# Exploring a minibinder interface with papillomavirus E6

The starting design is a helical minibinder of 65 residues that lays its second helix against the target, papillomavirus protein E6.

Target sequence: MDLQQSPTPVTITEYCNTFGFSLKDIRLPCTFCRFYLTIQDLASFELKQFRLLWKGPFCYACCRSCMRLTAAFEVRKHYQCSCSCLFLEDLLGRPLQHIPMRCLLCLALLDYAEKLQHFCVREDFVLVRGNWRGYCRNCIRKE

Starting binder sequence: MSDYEEARAILERKYAKNGDSTFILLLVQMDMLEEAGNEELYPEFVEAARENDEEKMLEIIERFR

The predicted pose of the binder on its target:
């Protein structure tokens, strides 16, 4: 393990590599509820590509429940507008595939297929705090 | 503009440009402190935000948890 000159890890994979842990062995608290993340929470955090939060030697992530509460809170506080899925590419002047987008409900990063599914169900994209959101395949058709 | 509002604006400006979601969790924590009604910590927080010092920002937030 090389800790000298090493940057502070910001992903769970980097954390495990830096400190020599396997995923099943690490104990990271949620920054909001302070309970330790389950293995499923750790996997979700990693897949969603969030950065770890550090306070000195203490490291935090975010569990799935608090992530959904965070998403809902952010929409309630920072909703800006909605745009028809048929119009967003023209509005932004770029292809949908290249518009970065997270899920409105769970903050998962959307792949291109998830963005295209909005055309099938005629669901709008939503602007929240300057970032466009949609629904991932697990959350689409939830209201 | 309060120091809380200035710090939030700094982070939102950084966040809005690119889908860089690094700051979502910090921004929500700031929003929750605002709803709790106390922004007295924020001159130090504004400086940390200007310096892009995420560790310091979290340290300051934790003082009120």
């Amino acid at each position: 393990m090389d800790l000298q000159q090493s940057p502070t890890p910001v992903t769970i994979t980097e954390y495990c590599n830096t400190f020599g842990f396997s995923l099943k062995d690490i104990r990271l608290p949620c920054t909001f509820c302070r309970f330790y993340l389950t293995i499923q929470d750790l996997a979700s955090f990693e897949l969603k590509q969030f950065r770890l939060l550090w306070k000195g030697p203490f490291c935090y992530a975010c569990c799935r429940s608090c992530m959904r509460l965070t998403a809902a809170f952010e929409v309630r506080k920072h909703y800006q507008c909605s745009c028809s899925c048929l119009f967003l590419e023209d509005l932004l002047g770029r292809p949908l595939q290249h518009i970065p987008m997270r899920c409105l409900l769970c903050l998962a990063l959307l792949d291109y297929a998830e963005k295209l599914q909005h055309f099938c169900v005629r669901e709008d994209f939503v602007l929240v705090r300057g970032n466009w959101r949609g629904y991932c395949r697990n959350c689409i058709r939830k209201e | 503009m309060s120091d809380y509002e200035e710090a939030r604006a700094i982070l939102e400006r950084k966040y809005a440009k690119n889908g860089d979601s690094t700051f979502i969790l910090l921004l929500v924590q700031m929003d929750m402190l605002e709803e709790a009604g106390n922004e007295e910590l924020y001159p130090e927080f504004v400086e940390a935000a200007r310096e892009n010092d995420e560790e310091k920002m979290l340290e300051i937030i934790e003082r009120f948890r």

On binder helix 2, Leu25, Val28 and Met32 cover a largely hydrophobic surface around the target's Phe32 and Phe73. Acidic residues border this patch: binder Glu12 and Asp31 pair with target Arg129, and binder Glu35 with target Arg76 and Lys77. Helix 4 adds contacts along the target's stretch from Arg51 to Gly56.

All structures and binding outcomes here come from computational prediction rather than measurement. Each trial mutates the best binder so far, called the baseline, and is compared with it.

## Trial 1

Problem: What does mutating glycine 19 to methionine do?

Solution: It makes no real difference by the score, so the baseline stays. In the loop before helix 2, Gly19 only grazes target Pro100 and Asn131. Methionine rests on Pro100, but this brings no evident net benefit.

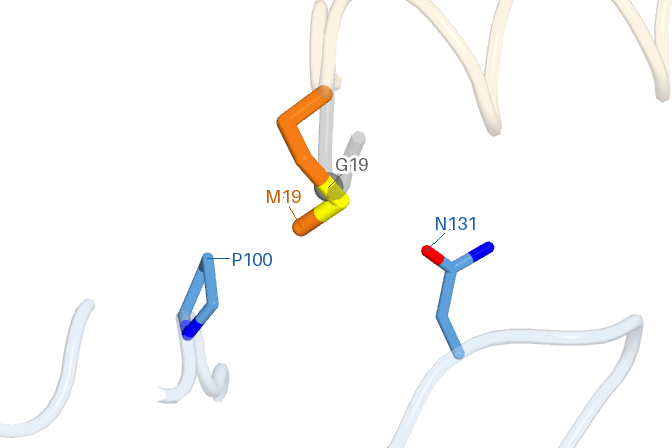
Glycine 19 to methionine, with the old residue in gray, the new in orange, and target Pro100 and Asn131 in blue. Here and below, any dashes link polar atoms that lie close in one sampled model; the text goes by what most predictions agree on, which may be fewer bonds.

## Trial 2

Problem: How does leucine 25 to histidine, in helix 2, fare?

Solution: The mutation is expected to hurt. Leucine nestles against target Phe32, Leu53 and Cys62, whereas the histidine variant cannot be placed reliably. A polar ring probably suits this greasy patch poorly.

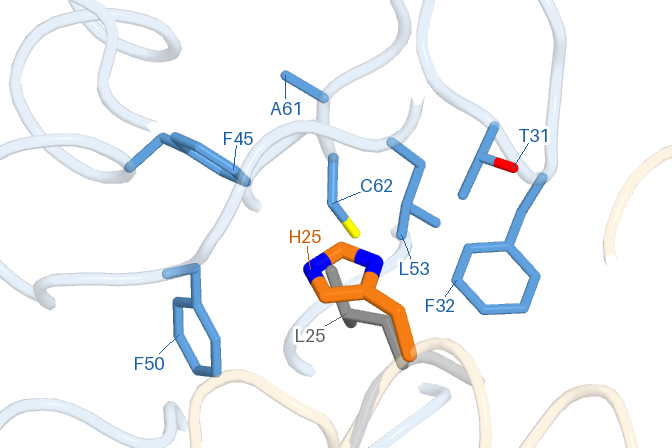
Leucine 25 to histidine, among target residues including Phe32, Phe50, Leu53 and Cys62.

## Trial 3

Problem: What follows from glutamate 34 to aspartate with glutamate 35 to arginine, both in helix 2?

Solution: The pair is inferior by the score, and its docking is uncertain. Binder Glu34 has no stable contact, but Glu35 forms salt bridges with target Arg76 and Lys77. Charge repulsion is plausible, though neither mutation is tested alone.

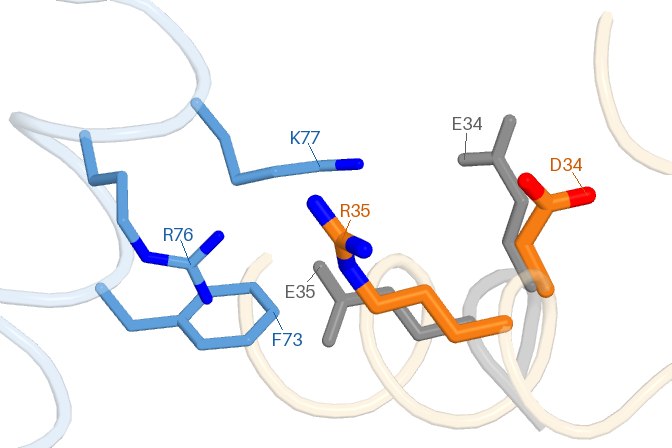
Glutamate 34 to aspartate and glutamate 35 to arginine, overlaid on the baseline pose near target Phe73, Arg76 and Lys77.

## Trial 4

Problem: What about tyrosine 15 to isoleucine with valine 28 to leucine?

Solution: Together they are expected to hurt, and no dependable arrangement emerges. On helix 1, Tyr15 hydrogen-bonds to target Arg133, which isoleucine's side chain cannot do. Binder Val28 fits against target Phe32, Thr70 and Phe73, where leucine may be too bulky. Either could be responsible.

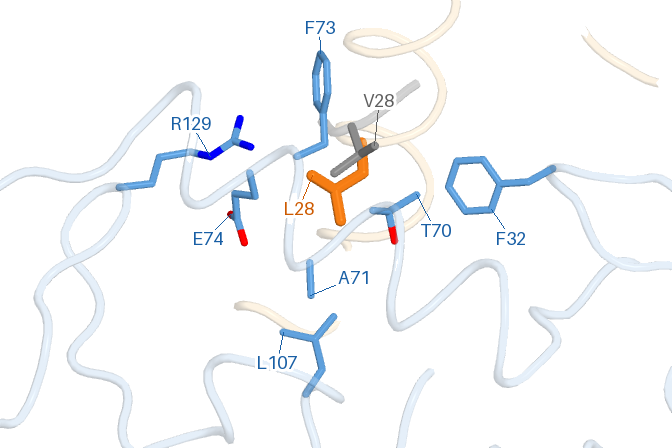
Valine 28 to leucine, with nearby target residues including Phe32, Thr70 and Phe73.

## Trial 5

Problem: How does helix 4 respond to glutamate 54 to aspartate plus glutamate 55 to valine?

Solution: By the score, this variant is inferior, with no clear placement. Binder Glu54 pairs with target Arg51, and Glu55 hydrogen-bonds to the backbone of target Gly56. Aspartate may fall short of its partner, and valine has no polar side chain.

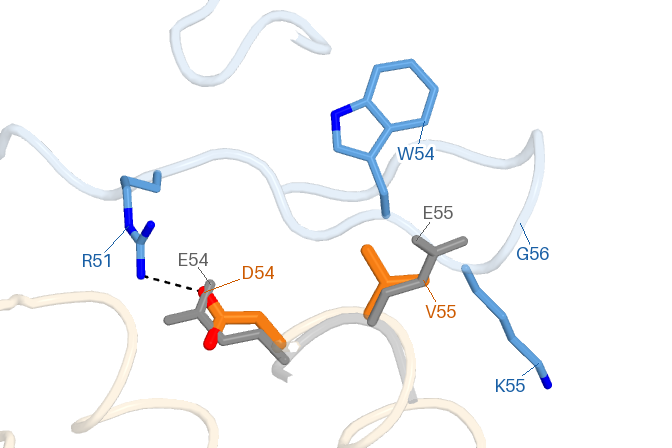
Glutamate 54 to aspartate and glutamate 55 to valine, beside target Arg51, Trp54, Lys55 and Gly56.

## Trial 6

Problem: What is the effect of aspartate 31 to lysine, in helix 2?

Solution: Lysine is expected to hurt. Aspartate touches target Phe73, hydrogen-bonds to His78 and forms a salt bridge with Arg129. The variant's position is unresolved, probably because a positive charge now faces that arginine.

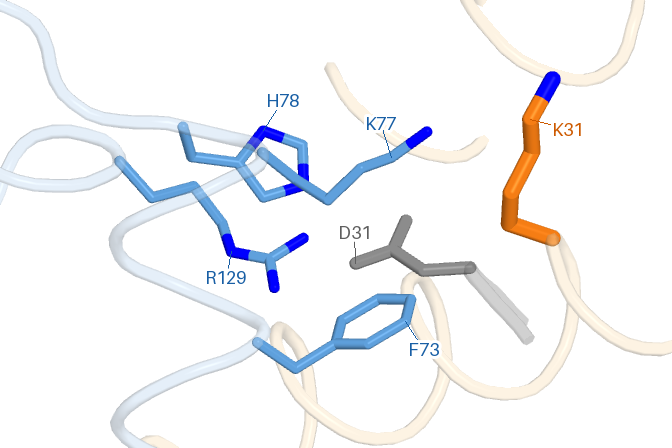
Aspartate 31 to lysine, overlaid on the baseline pose near target Phe73, His78 and Arg129.

## Trial 7

Problem: How do glutamate 12 to serine and isoleucine 24 to arginine fare together?

Solution: They are inferior by the score, yielding no convincing complex. Serine gives up helix 1's salt bridge to target Arg129, while arginine puts a charge where helix 2 meets target Leu107. Both are plausible costs.

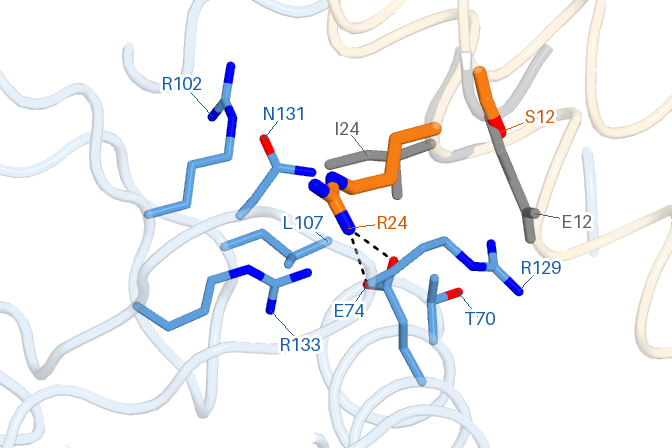
Glutamate 12 to serine and isoleucine 24 to arginine, with target residues including Arg102, Leu107 and Arg129.

## Trial 8

Problem: What comes of asparagine 18 to glutamine with glutamate 35 to lysine?

Solution: The combination is expected to hurt, and its docking is unclear. The binder's loop residue Asn18 has no lasting contact, so suspicion falls on the charge reversal beside target Arg76 and Lys77. This echoes trial 3, again without isolating the cause.

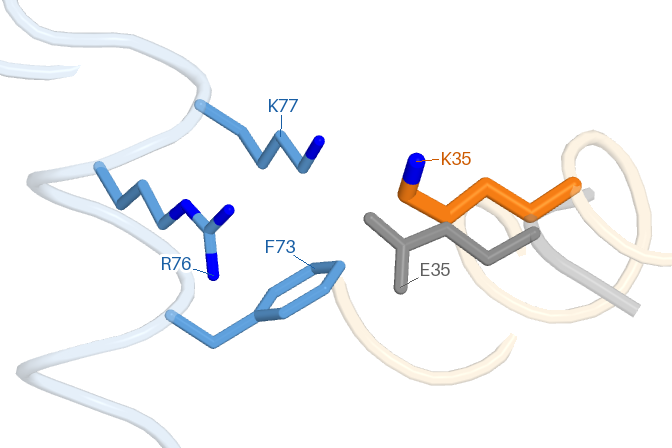
Glutamate 35 to lysine, beside target Phe73, Arg76 and Lys77.

## Trial 9

Problem: Where do tyrosine 15 to histidine and aspartate 31 to phenylalanine leave the design?

Solution: It is inferior by the score and cannot be positioned with confidence. Phenylalanine cannot replace the salt bridge to target Arg129, and histidine may not reach target Arg133 as tyrosine does.

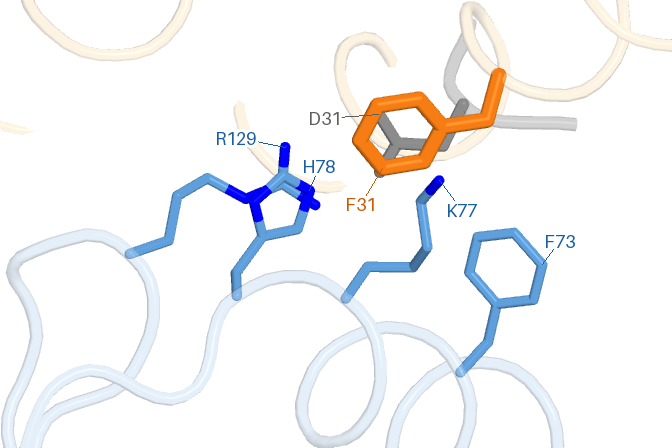
Aspartate 31 to phenylalanine, superimposed on the baseline pose near target Phe73, His78 and Arg129.

## Trial 10

Problem: What does valine 28 to aspartate do?

Solution: This mutation is expected to hurt, leaving no reliable fit. Valine sits against target Phe32, Thr70 and Phe73, and burying a charge there likely costs favorable interactions with water.

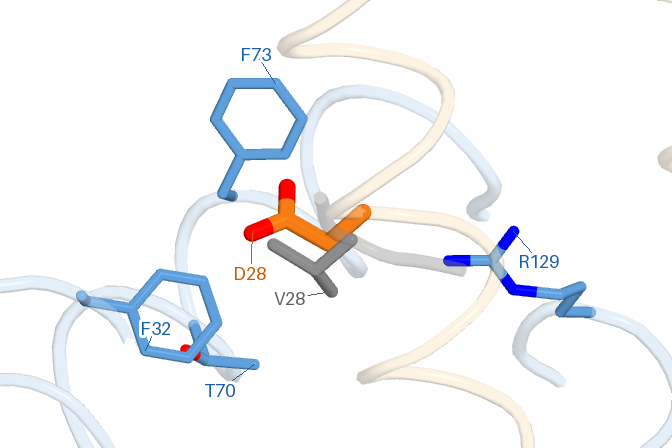
Valine 28 to aspartate, overlaid on the baseline pose among target Phe32, Thr70, Phe73 and Arg129.

## Trial 11

Problem: How does aspartate 31 to methionine compare?

Solution: Methionine is inferior by the score, with uncertain placement. It carries no charge to repel target Arg129, which suggests that losing the acid's bonds to that residue and target His78 is costly in itself.

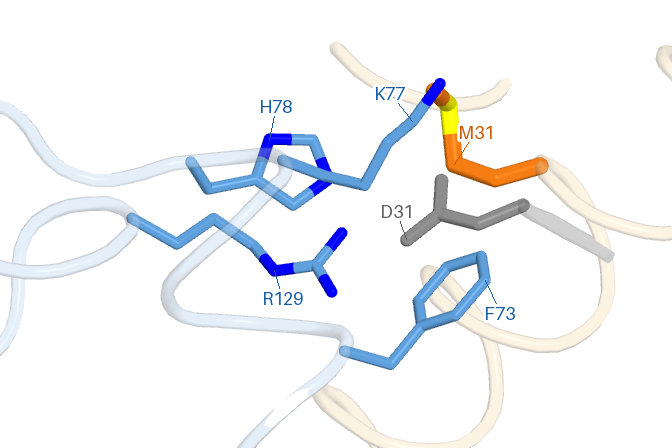
Aspartate 31 to methionine, superimposed on the baseline pose beside target Phe73, His78 and Arg129.

## Trial 12

Problem: What happens with serine 21 to glycine, early in helix 2?

Solution: Glycine is expected to help, and it joins the baseline. Serine hydrogen-bonds to target Arg102, while glycine only brushes that residue and target Phe50. The contacts do not explain the gain; perhaps removing the side chain lets the helix settle more comfortably.

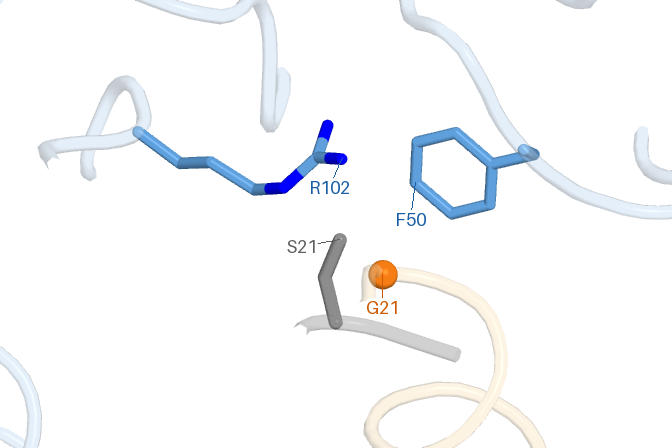
Serine 21 to glycine, near target Phe50 and Arg102.

## Trial 13

Problem: What results from leucine 25 to methionine with aspartate 31 to glutamate?

Solution: The pair is superior by the score, and both carry forward. Like the baseline's leucine, Met25 lies against target Phe32, Phe50 and Cys62. Binder Glu31 keeps the bonds to target His78 and Arg129 and adds packing against His78. Elsewhere, binder Ile24 gains contact with target Glu74, while Met32 leaves target Phe32. Longer, more flexible side chains of similar chemistry may fit better, but the credit cannot be divided.

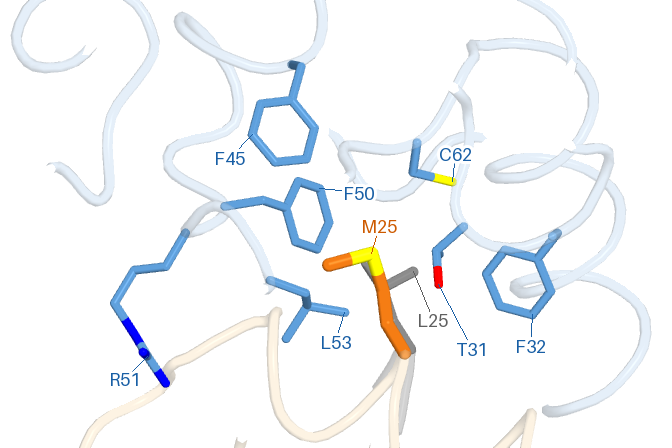
Leucine 25 to methionine, among target residues including Phe32, Phe50 and Cys62.

## Trial 14

Problem: How do glutamate 55 to isoleucine and leucine 58 to methionine, in helix 4, fare?

Solution: These mutations are expected to hurt. Isoleucine keeps glutamate's contact with target Trp54 and adds Lys55, while binder residue 58 moves from target Tyr60 to Leu53. Binder Ile24, Leu26 and Val28 lose contact with target Glu74, Leu53 and Phe32, respectively, suggesting that helix 2 is disturbed.

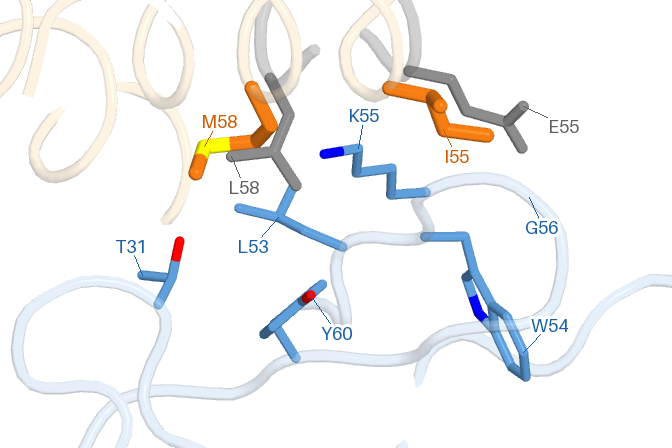
Glutamate 55 to isoleucine and leucine 58 to methionine, near target Leu53, Trp54, Lys55 and Tyr60.

## Trial 15

Problem: What about glycine 19 to methionine with leucine 26 to phenylalanine?

Solution: This variant is far superior by the score and becomes the baseline. Where Gly19 only skims target Arg102, Met19 makes a backbone hydrogen bond to it and rests on target Pro100 and Asn131. On helix 2, Phe26 keeps leucine's contact with target Leu53, using a broader side chain. Met19 alone makes no difference in trial 1, so the gain may reflect Phe26, the pairing, or a better setting for methionine in the altered baseline.

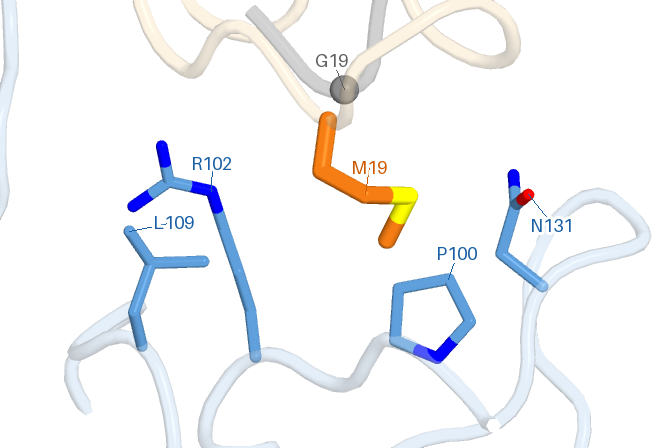
Glycine 19 to methionine, with target Pro100, Arg102, Leu109 and Asn131.

## Trial 16

Problem: What is the effect of glutamate 55 to aspartate?

Solution: The shorter acid is expected to hurt. It still touches target Lys55 but loses the hydrogen bond to the backbone of target Gly56, probably for lack of reach.

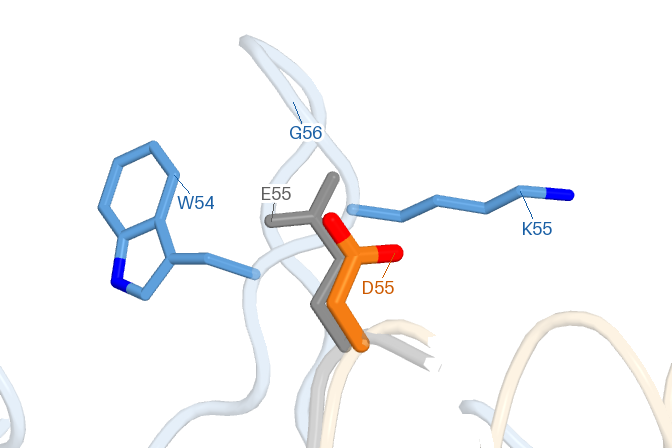
Glutamate 55 to aspartate, beside target Trp54, Lys55 and Gly56.

## Trial 17

Problem: How does glutamate 31 to glutamine compare?

Solution: By the score it is far inferior, and no trustworthy pose emerges. Glutamine has nearly the same shape and can hydrogen-bond, but cannot form glutamate's salt bridge with target Arg129. Negative charge appears to be the key.

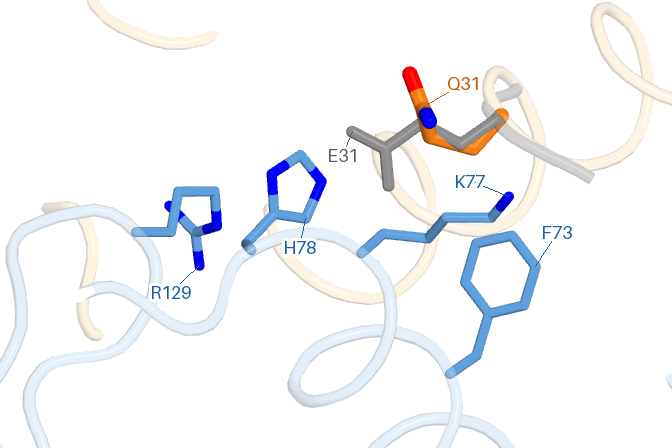
Glutamate 31 to glutamine, near target Phe73, Lys77, His78 and Arg129.

## Trial 18

Problem: What does glutamate 31 to arginine do?

Solution: Arginine is expected to hurt greatly, leaving the docking unresolved. It replaces the acidic partner of target His78 and Arg129 with a bulky cation that this basic patch probably repels.

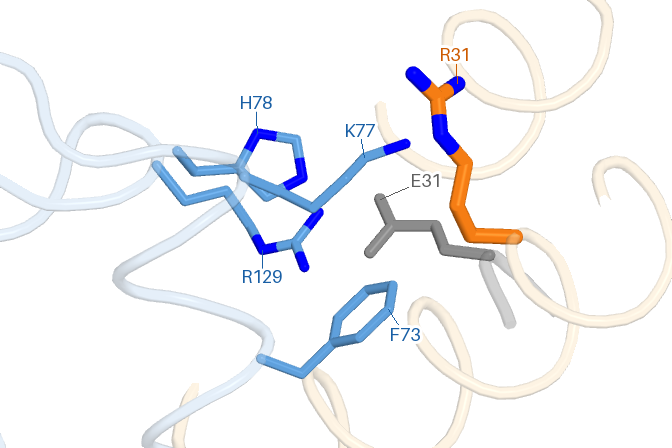
Glutamate 31 to arginine, overlaid on the baseline pose near target Phe73, Lys77, His78 and Arg129.

## Trial 19

Problem: What follows from leucine 58 to lysine?

Solution: The result is far inferior by the score. Leucine lies against target Tyr60, whereas lysine meets target Leu53. Other contacts shift too: binder Thr22 and Glu55 lose their packing against target Arg51 and Lys55, respectively. As with methionine in trial 14, leaving Tyr60 may unsettle the interface, and a charge may add to the cost.

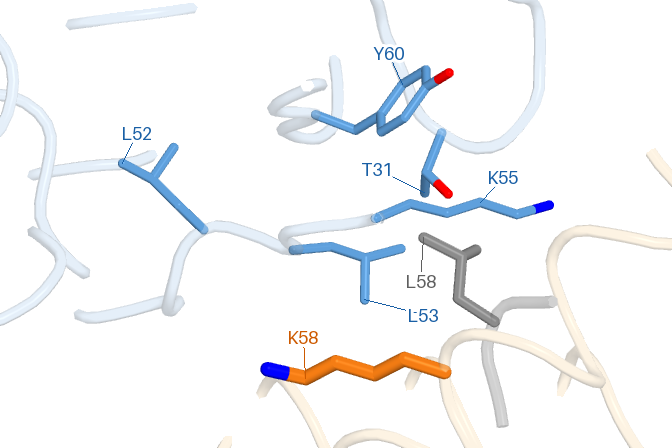
Leucine 58 to lysine, with target residues including Leu53, Lys55 and Tyr60.

## What E6 wants from a binder

The best design comes from trial 15 and is far superior to the start by the score, with a confidently predicted interface. It carries glycine 19 to methionine, serine 21 to glycine, leucine 25 to methionine, leucine 26 to phenylalanine and aspartate 31 to glutamate.

Final binder sequence: MSDYEEARAILERKYAKNMDGTFIMFLVQMEMLEEAGNEELYPEFVEAARENDEEKMLEIIERFR

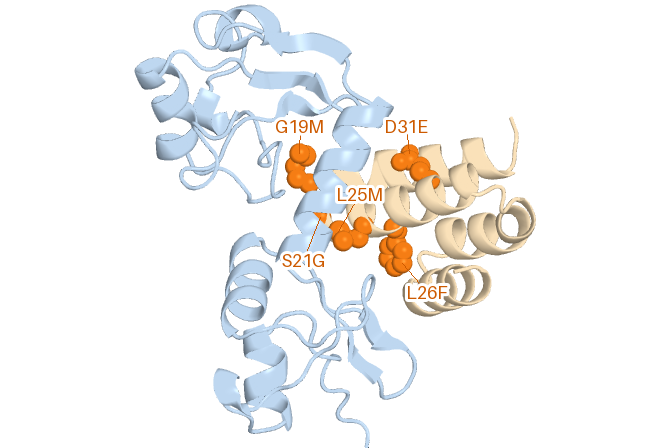
The final complex, with the target in pale blue, the binder in pale orange and side chains that differ from the start as orange spheres.

The predictions favor a hydrophobic center on helix 2: Met25 against target Phe32, Phe50 and Cys62, Phe26 against target Leu53, and Val28 against target Thr70 and Phe73. They prefer glycine to serine at binder position 21. The loop's Met19 extends the interface to target Pro100 and Asn131, although its individual contribution is unresolved.

Around that center, they favor acids facing the target's basic residues. The clearest case is binder position 31, beside target His78 and Arg129, where every non-acidic replacement tried is inferior. Binder Glu12, Glu35 and Glu54 fit the same pattern, but their evidence comes only from paired mutations, as does that for Tyr15. On helix 4, the predictions favor glutamate's reach at position 55 and leucine at position 58, against target Tyr60.

The changes to avoid, by these predictions, are polar or charged side chains at binder positions 25, 28 and 58, a shorter acid at 55, loss of the negative charge at 31, and probably a positive charge at 35.